User: A leucine on one helix of the target lies between two helices of a minibinder. What are these proteins?

The target is a response regulator receiver domain-containing protein from Mucilaginibacter: MNLNESLATIMLIDDTELDNHIFKLVIKRLLPYATIETHNDGLKAITQLKHLNKDSNCRLPDYIFLDLRMPVMNGWEFLKEFDNLAIQEERRSKLYVLSSTINKEEIQDSRDNPLVSDFLSKPVDLDRLKVIFAH

The starting binder is: MSALLSESEAAKYSLEYVLAAAKLVVKVILEEDGDGSSGDSSFDEEVAKVLRFIFDFLLWRKRKRRKRQ

Modelled complex:
Amino acid sequence: MNLNESLATIMLIDDTELDNHIFKLVIKRLLPYATIETHNDGLKAITQLKHLNKDSNCRLPDYIFLDLRMPVMNGWEFLKEFDNLAIQEERRSKLYVLSSTINKEEIQDSRDNPLVSDFLSKPVDLDRLKVIFAH
Amino acid sequence: MSALLSESEAAKYSLEYVLAAAKLVVKVILEEDGDGSSGDSSFDEEVAKVLRFIFDFLLWRKRKRRKRQ
Repeated sequence: MNLNESLATIMLIDDTELDNHIFKLVIKRLLPYATIETHNDGLKAITQLKHLNKDSNCRLPDYIFLDLRMPVMNGWEFLKEFDNLAIQEERRSKLYVLSSTINKEEIQDSRDNPLVSDFLSKPVDLDRLKVIFAH
Repeated sequence: MSALLSESEAAKYSLEYVLAAAKLVVKVILEEDGDGSSGDSSFDEEVAKVLRFIFDFLLWRKRKRRKRQ
């Protein structure tokens, strides 16, 4: 279990500098050898995923953490484009949605989306991430 | 790379959120990999970045309040 998690590739899509640093800090504590790729632009992130998906020899990230509120391409628009990639289930990243606000509609919409594994509030909780990476 | 605490960046955060972030940083530092035994400078660098951001935010907030007085 630890070797597979220590080699994980994690994509973080969040335009907020403090949030990106906090996330890297937590990940480096929990998965010190994981590769962390941060994107502050959802459009650039989806473009990279399109390229990786075209080549069946390329690995997609194991985890995607996606902020809902971003300029240019918000998290809901990102999810629509991600769905359009039609990634095969066995290759598909585990995707978690992040939000700094507690909004019942956003929580429900996230849980109703089959591409979304779960909703996480910010700043991300260390104990929640431990559970996520244990699976 | 712009300054981490530009006026527009600082305006994105509430005090409550920054304090929650500070609590999280302490919790992460104290996590089971041992007190001061990290040996991974990458982790220490991220700790320093987050703490500097938090302190810069608090100083920015203090400066804004003084201008009103």

Advisor: That is target L25, flanked by H21, K28 and R29 and facing binder helices 2 and 3. Every structure and binding outcome here is computed, not measured. Each trial swaps binder residues in the template, the best design so far.

User: Binder E46 hydrogen-bonds to target H21 and lies against K24, L25 and K28. Tighter or looser binding after E46M?

Advisor: Far looser, by prediction, with no reliable placement of the binder. Methionine keeps the length but probably cannot replace a hydrogen-bonding carboxylate between two lysines.

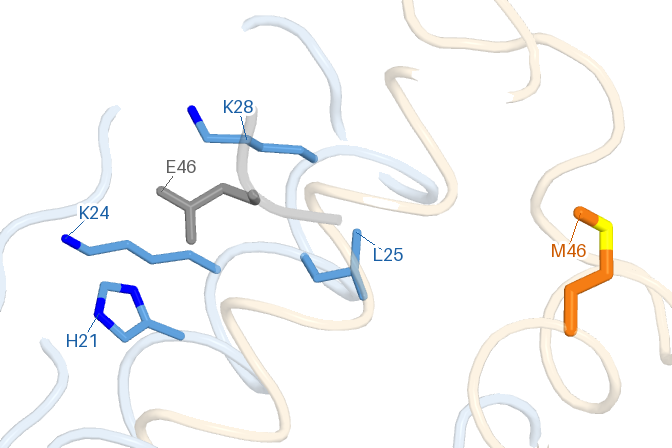
E46M laid onto the earlier pose beside target H21, K24, L25 and K28, with the old side chain gray, the new orange and target residues blue. Only one of the repeated predictions is pictured each time, with dashes for its possible hydrogen bonds; the description keeps to bonds found in a majority of the models.

User: Binder Y13 touches target T16 and hydrogen-bonds to L18's backbone, while binder L24 meets V26 and P123. Does binding get worse or better with Y13F+L24K+E46A?

Advisor: Much worse, most likely, and again no dependable pose emerges. Two hydrogen-bonding groups vanish and a charge enters a nonpolar patch, so any swap could be responsible.

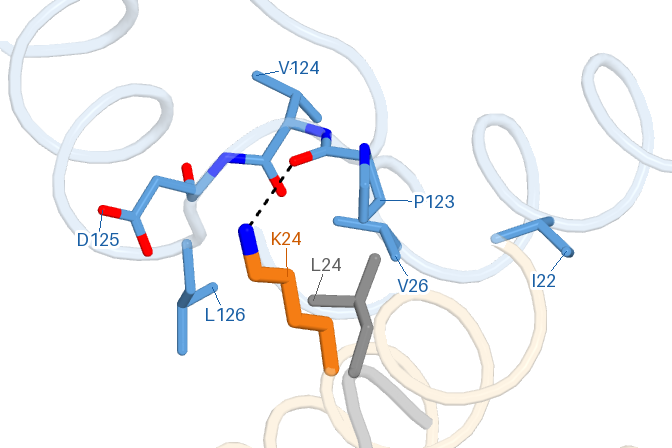
L24K near target V26, P123 and V124.

User: Binder K27 pairs with target D125 and D127 and touches L126, V47 touches L25, and K49 touches H21. What does K27R+V47A+K49I do to binding?

Advisor: It strengthens predicted binding and becomes the template. R27 keeps L126 and D127, though it loses D125 and nears positive K130. A47 and I49 keep their partners. Removing a lysine from this basic face may help, but no swap is isolated.

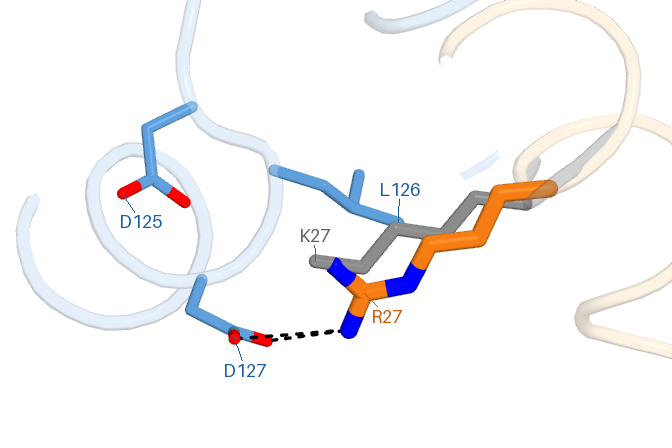
K27R beside target D125, L126 and D127.

User: Binder V25 rests on target L25, E31 touches R29 and pairs with K130, and E46 still holds H21. Tighter or looser after V25A+E31D+E46S?

Advisor: Much looser, as modelled. A25 and S46 only graze their partners, and D31 trades the K130 salt bridge for a backbone hydrogen bond with R29. All three may be too short.

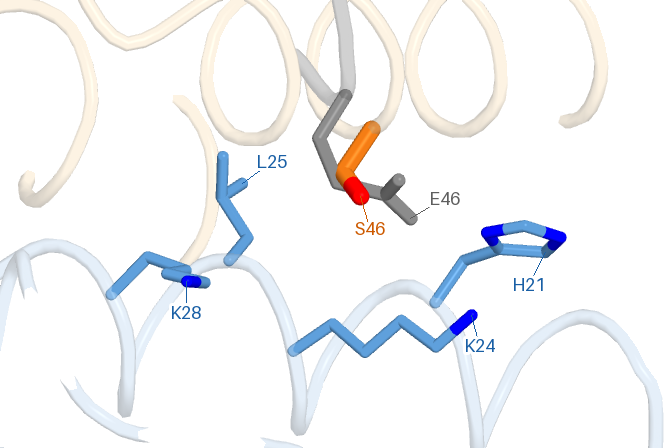
E46S with target H21, K24, L25 and K28.

User: Binder E32 brushes target R29, and G34 has no lasting contact. Is E32H+G34A worse or better?

Advisor: Better, most likely, and both swaps join the template. H32 lies against R29, which gains a salt bridge with binder D35 while losing some other contacts. Alanine may also steady helix 2.

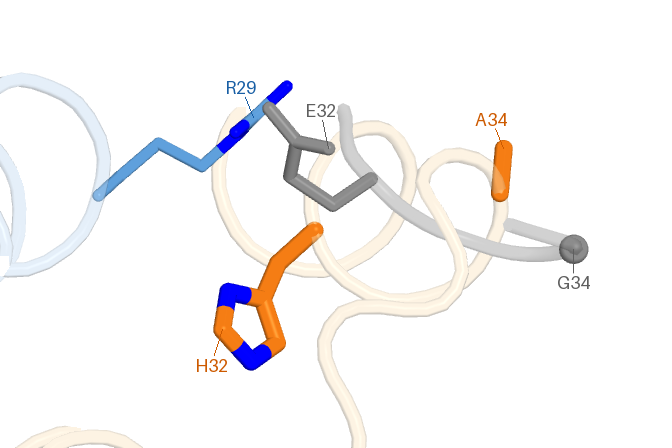
E32H+G34A near target R29.

User: Binder F43 covers target L25, K28 and R29, while K12 skims D15 and T16, and I54 skims L18. What does K12Q+F43G+I54V do?

Advisor: It sharply weakens predicted binding. Q12 and V54 make no consistent contact, and G43 hardly reaches L25 or K28. Losing the ring is a plausible, unproven cause, since glycine leaves a gap and favors helices poorly.

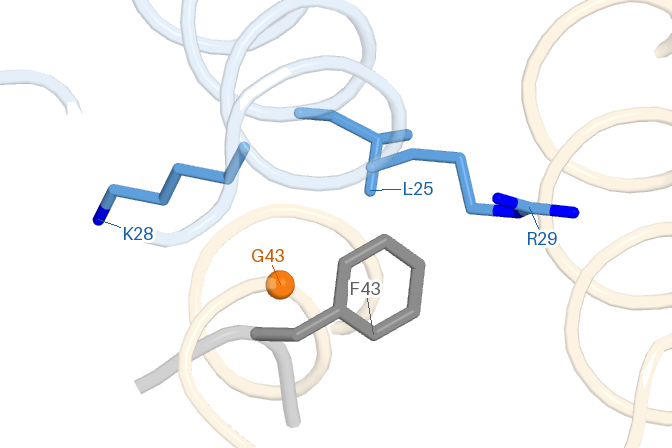
F43G beside target L25, K28 and R29.

User: Binder E31 pairs with target K130, and F53 rests on E17 and L18. Tighter or looser after E31D+F53R?

Advisor: Looser, the predictions say. D31 pairs with R29 instead, and R53 touches L18 and H21. The lost K130 bridge or the new charge beside a leucine could explain it.

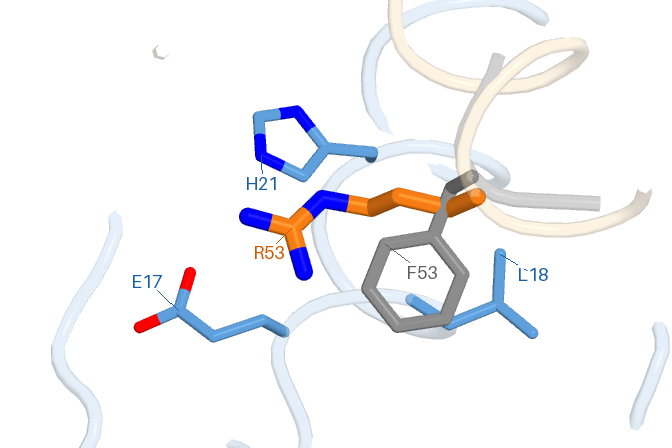
F53R with target E17, L18 and H21.

User: Binder A20 sits against target P123. Worse or better with A20R?

Advisor: Most likely neither, so the template stands. Arginine touches the same proline and finds no new partner, which suggests spare room there.

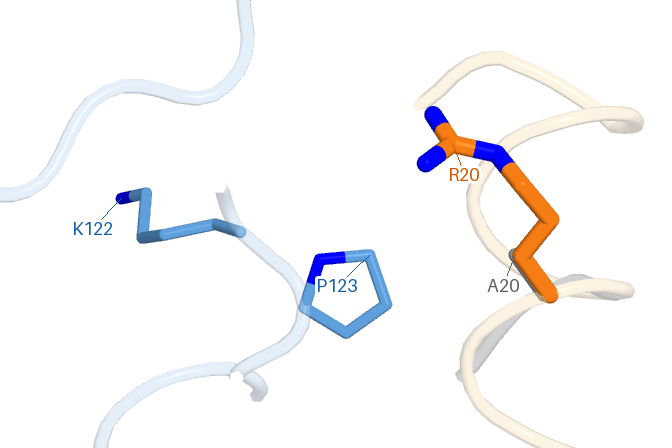
A20R near target K122 and P123.

User: Binder A21 grazes target I22 and P123, I29 has no regular partner, and S42 hydrogen-bonds to K28. What does A21M+I29M+S42D do?

Advisor: It weakens modelled binding. M21 reaches L18 and I22, M29 still finds nothing, and D42 scarcely meets K28 despite their opposite charges. The lost hydrogen bond may matter, or methionine may crowd the interface.

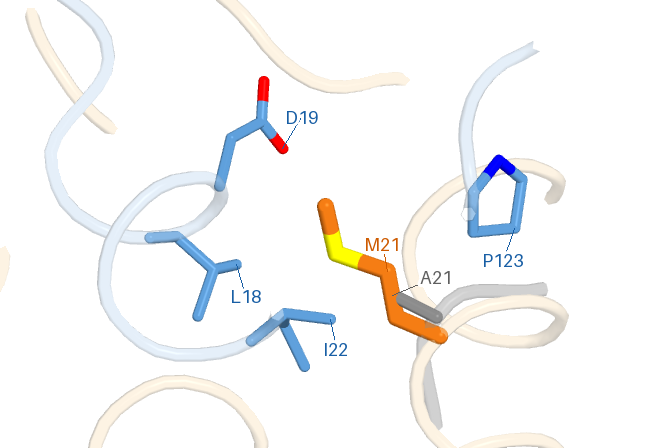
A21M among target L18, D19, I22 and P123.

User: Binder V25 leans on target L25, and E46 bonds to H21. Tighter or looser after V25P+E46L?

Advisor: Looser, by prediction. P25 shifts to I22, and L46 keeps K24, L25 and K28 but loses the hydrogen bond. Proline may also distort helix 2, as binder Y17 and A20 both leave target P123.

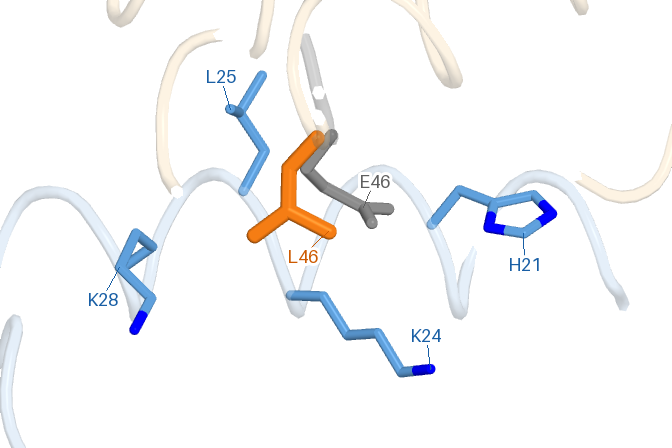
E46L beside target H21, K24, L25 and K28.

User: Binder Y13 touches target T16 and bonds to L18's backbone, I29 lacks a partner, and F43 spans L25, K28 and R29. Worse or better with Y13W+I29E+F43M?

Advisor: Far worse, most likely. W13 keeps both neighbors without the hydrogen bond, M43 loses L25, and E29 brings a charge to that leucine's edge. Each could contribute.

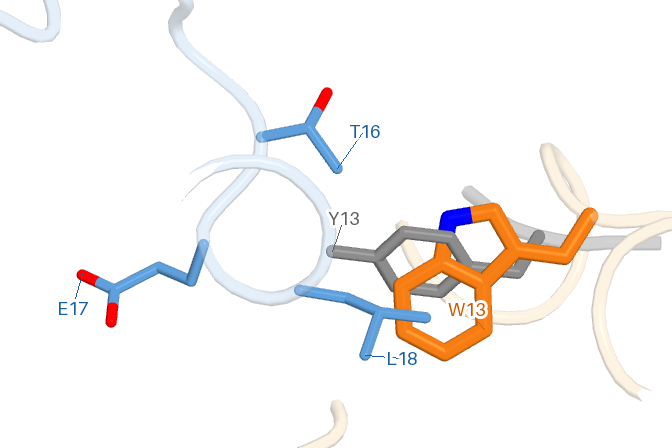
Y13W with target T16, E17 and L18.

User: Binder L24 touches target V124 in this template. What does Y13W+L24F do, replacing the same tyrosine?

Advisor: It weakens predicted binding. W13 again lacks the backbone bond. F24 reaches I22, V26 and P123, but binder Y17 and A20 lose P123, so the ring may displace its neighbors.

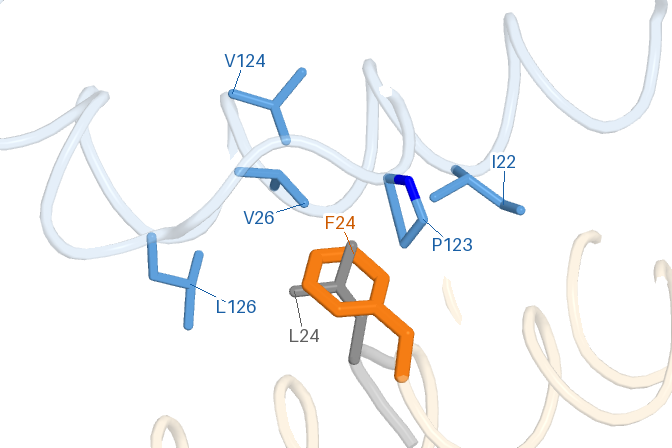
L24F among target I22, V26, P123, V124 and L126.

User: Binder F53 lies on target E17 and L18. Tighter or looser after F53M alone?

Advisor: Tighter, as computed, making this the template. M53 keeps both partners and adds H21. A flexible, uncharged chain probably fits here better than a rigid ring. Arginine also reached H21, but carried a charge and came with E31D.

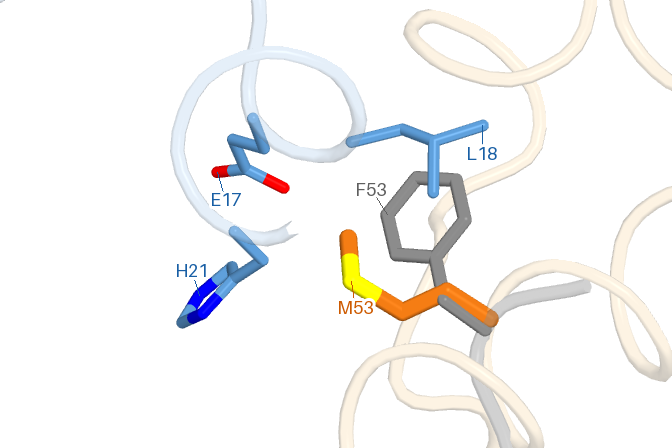
F53M beside target E17, L18 and H21.

User: Binder A20 still touches target P123. Is A20R worse or better on this template?

Advisor: Most likely neither. Once more arginine meets only P123, so its charge apparently adds nothing.

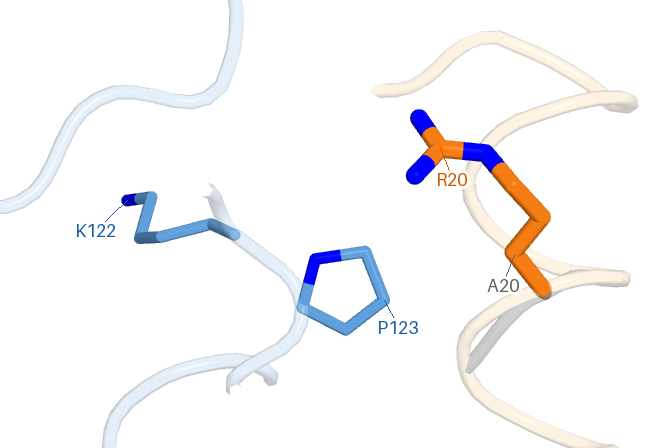
A20R with target K122 and P123.

User: Binder S2 has no stable contact, K12 now pairs with target D15, and A21 brushes I22 and P123. What does S2P+K12R+A21V do?

Advisor: Nothing notable; predicted binding holds steady and the template stays. P2 remains free, R12 keeps D15, and V21 presses closer to both partners. Binder Y13 moves its hydrogen bond from L18 to T16, so small gains and losses may cancel.

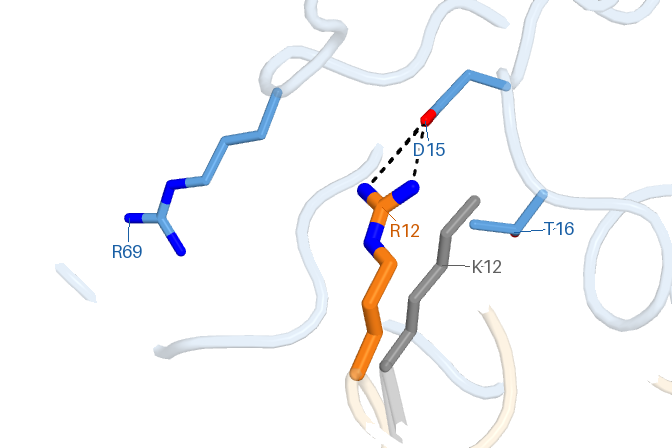
K12R near target D15 and T16.

User: Binder K67 makes no lasting target contact. Tighter or looser after K67R?

Advisor: Neither, really, in the predictions. Arginine keeps the charge and likewise stays clear of the target.

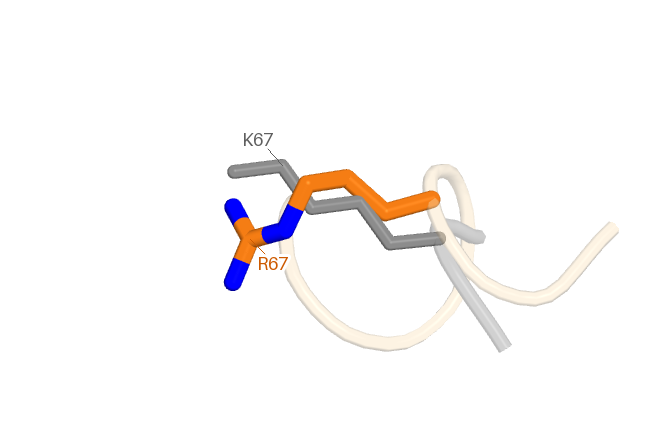
K67R, with no target residue close enough to draw.

User: Which design comes out best overall?

Advisor: The one carrying K27R+E32H+G34A+V47A+K49I+F53M, which is predicted to bind far better than the start, with a confidently modelled interface.

Its sequence is: MSALLSESEAAKYSLEYVLAAAKLVVRVILEHDADGSSGDSSFDEEAAIVLRMIFDFLLWRKRKRRKRQ

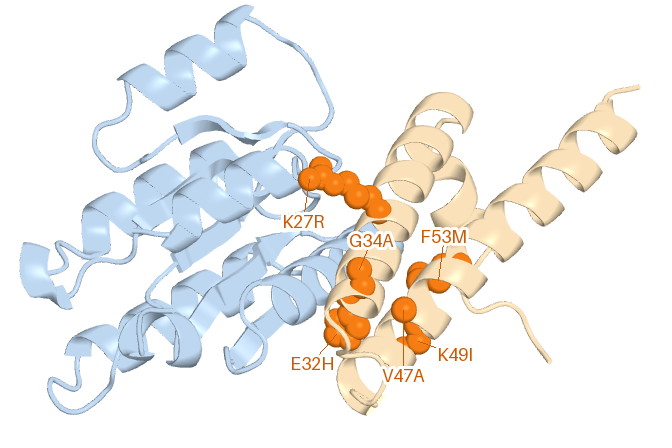
The final complex, target pale blue and binder pale orange, with side chains that differ from the start as orange spheres.

User: So what does this target want from a binder?

Advisor: The predictions favor a nonpolar center: binder V25, V28, F43, A47 and V50 around target L25, with L24 against V26 and P123. Methionine at binder 53 is the one gain traced to a single swap. Glutamate at 46 suits target H21 and the nearby lysines, and every variant replacing it fares worse.

Around the rim, they favor binder Y13 and Y17 hydrogen-bonding to target L18 and D19, and S42 to K28. Charges pair up too: binder K12 with target D15, R27 with D127, E31 with K130, and D35 with R29, beside binder H32. Positions 20 and 67 tolerate arginine without benefit.

Avoid losing the glutamate at 46. On weaker evidence from combined swaps, also avoid replacing Y13 or F43, shortening E31, putting charge or a ring at 24, and placing proline within helix 2.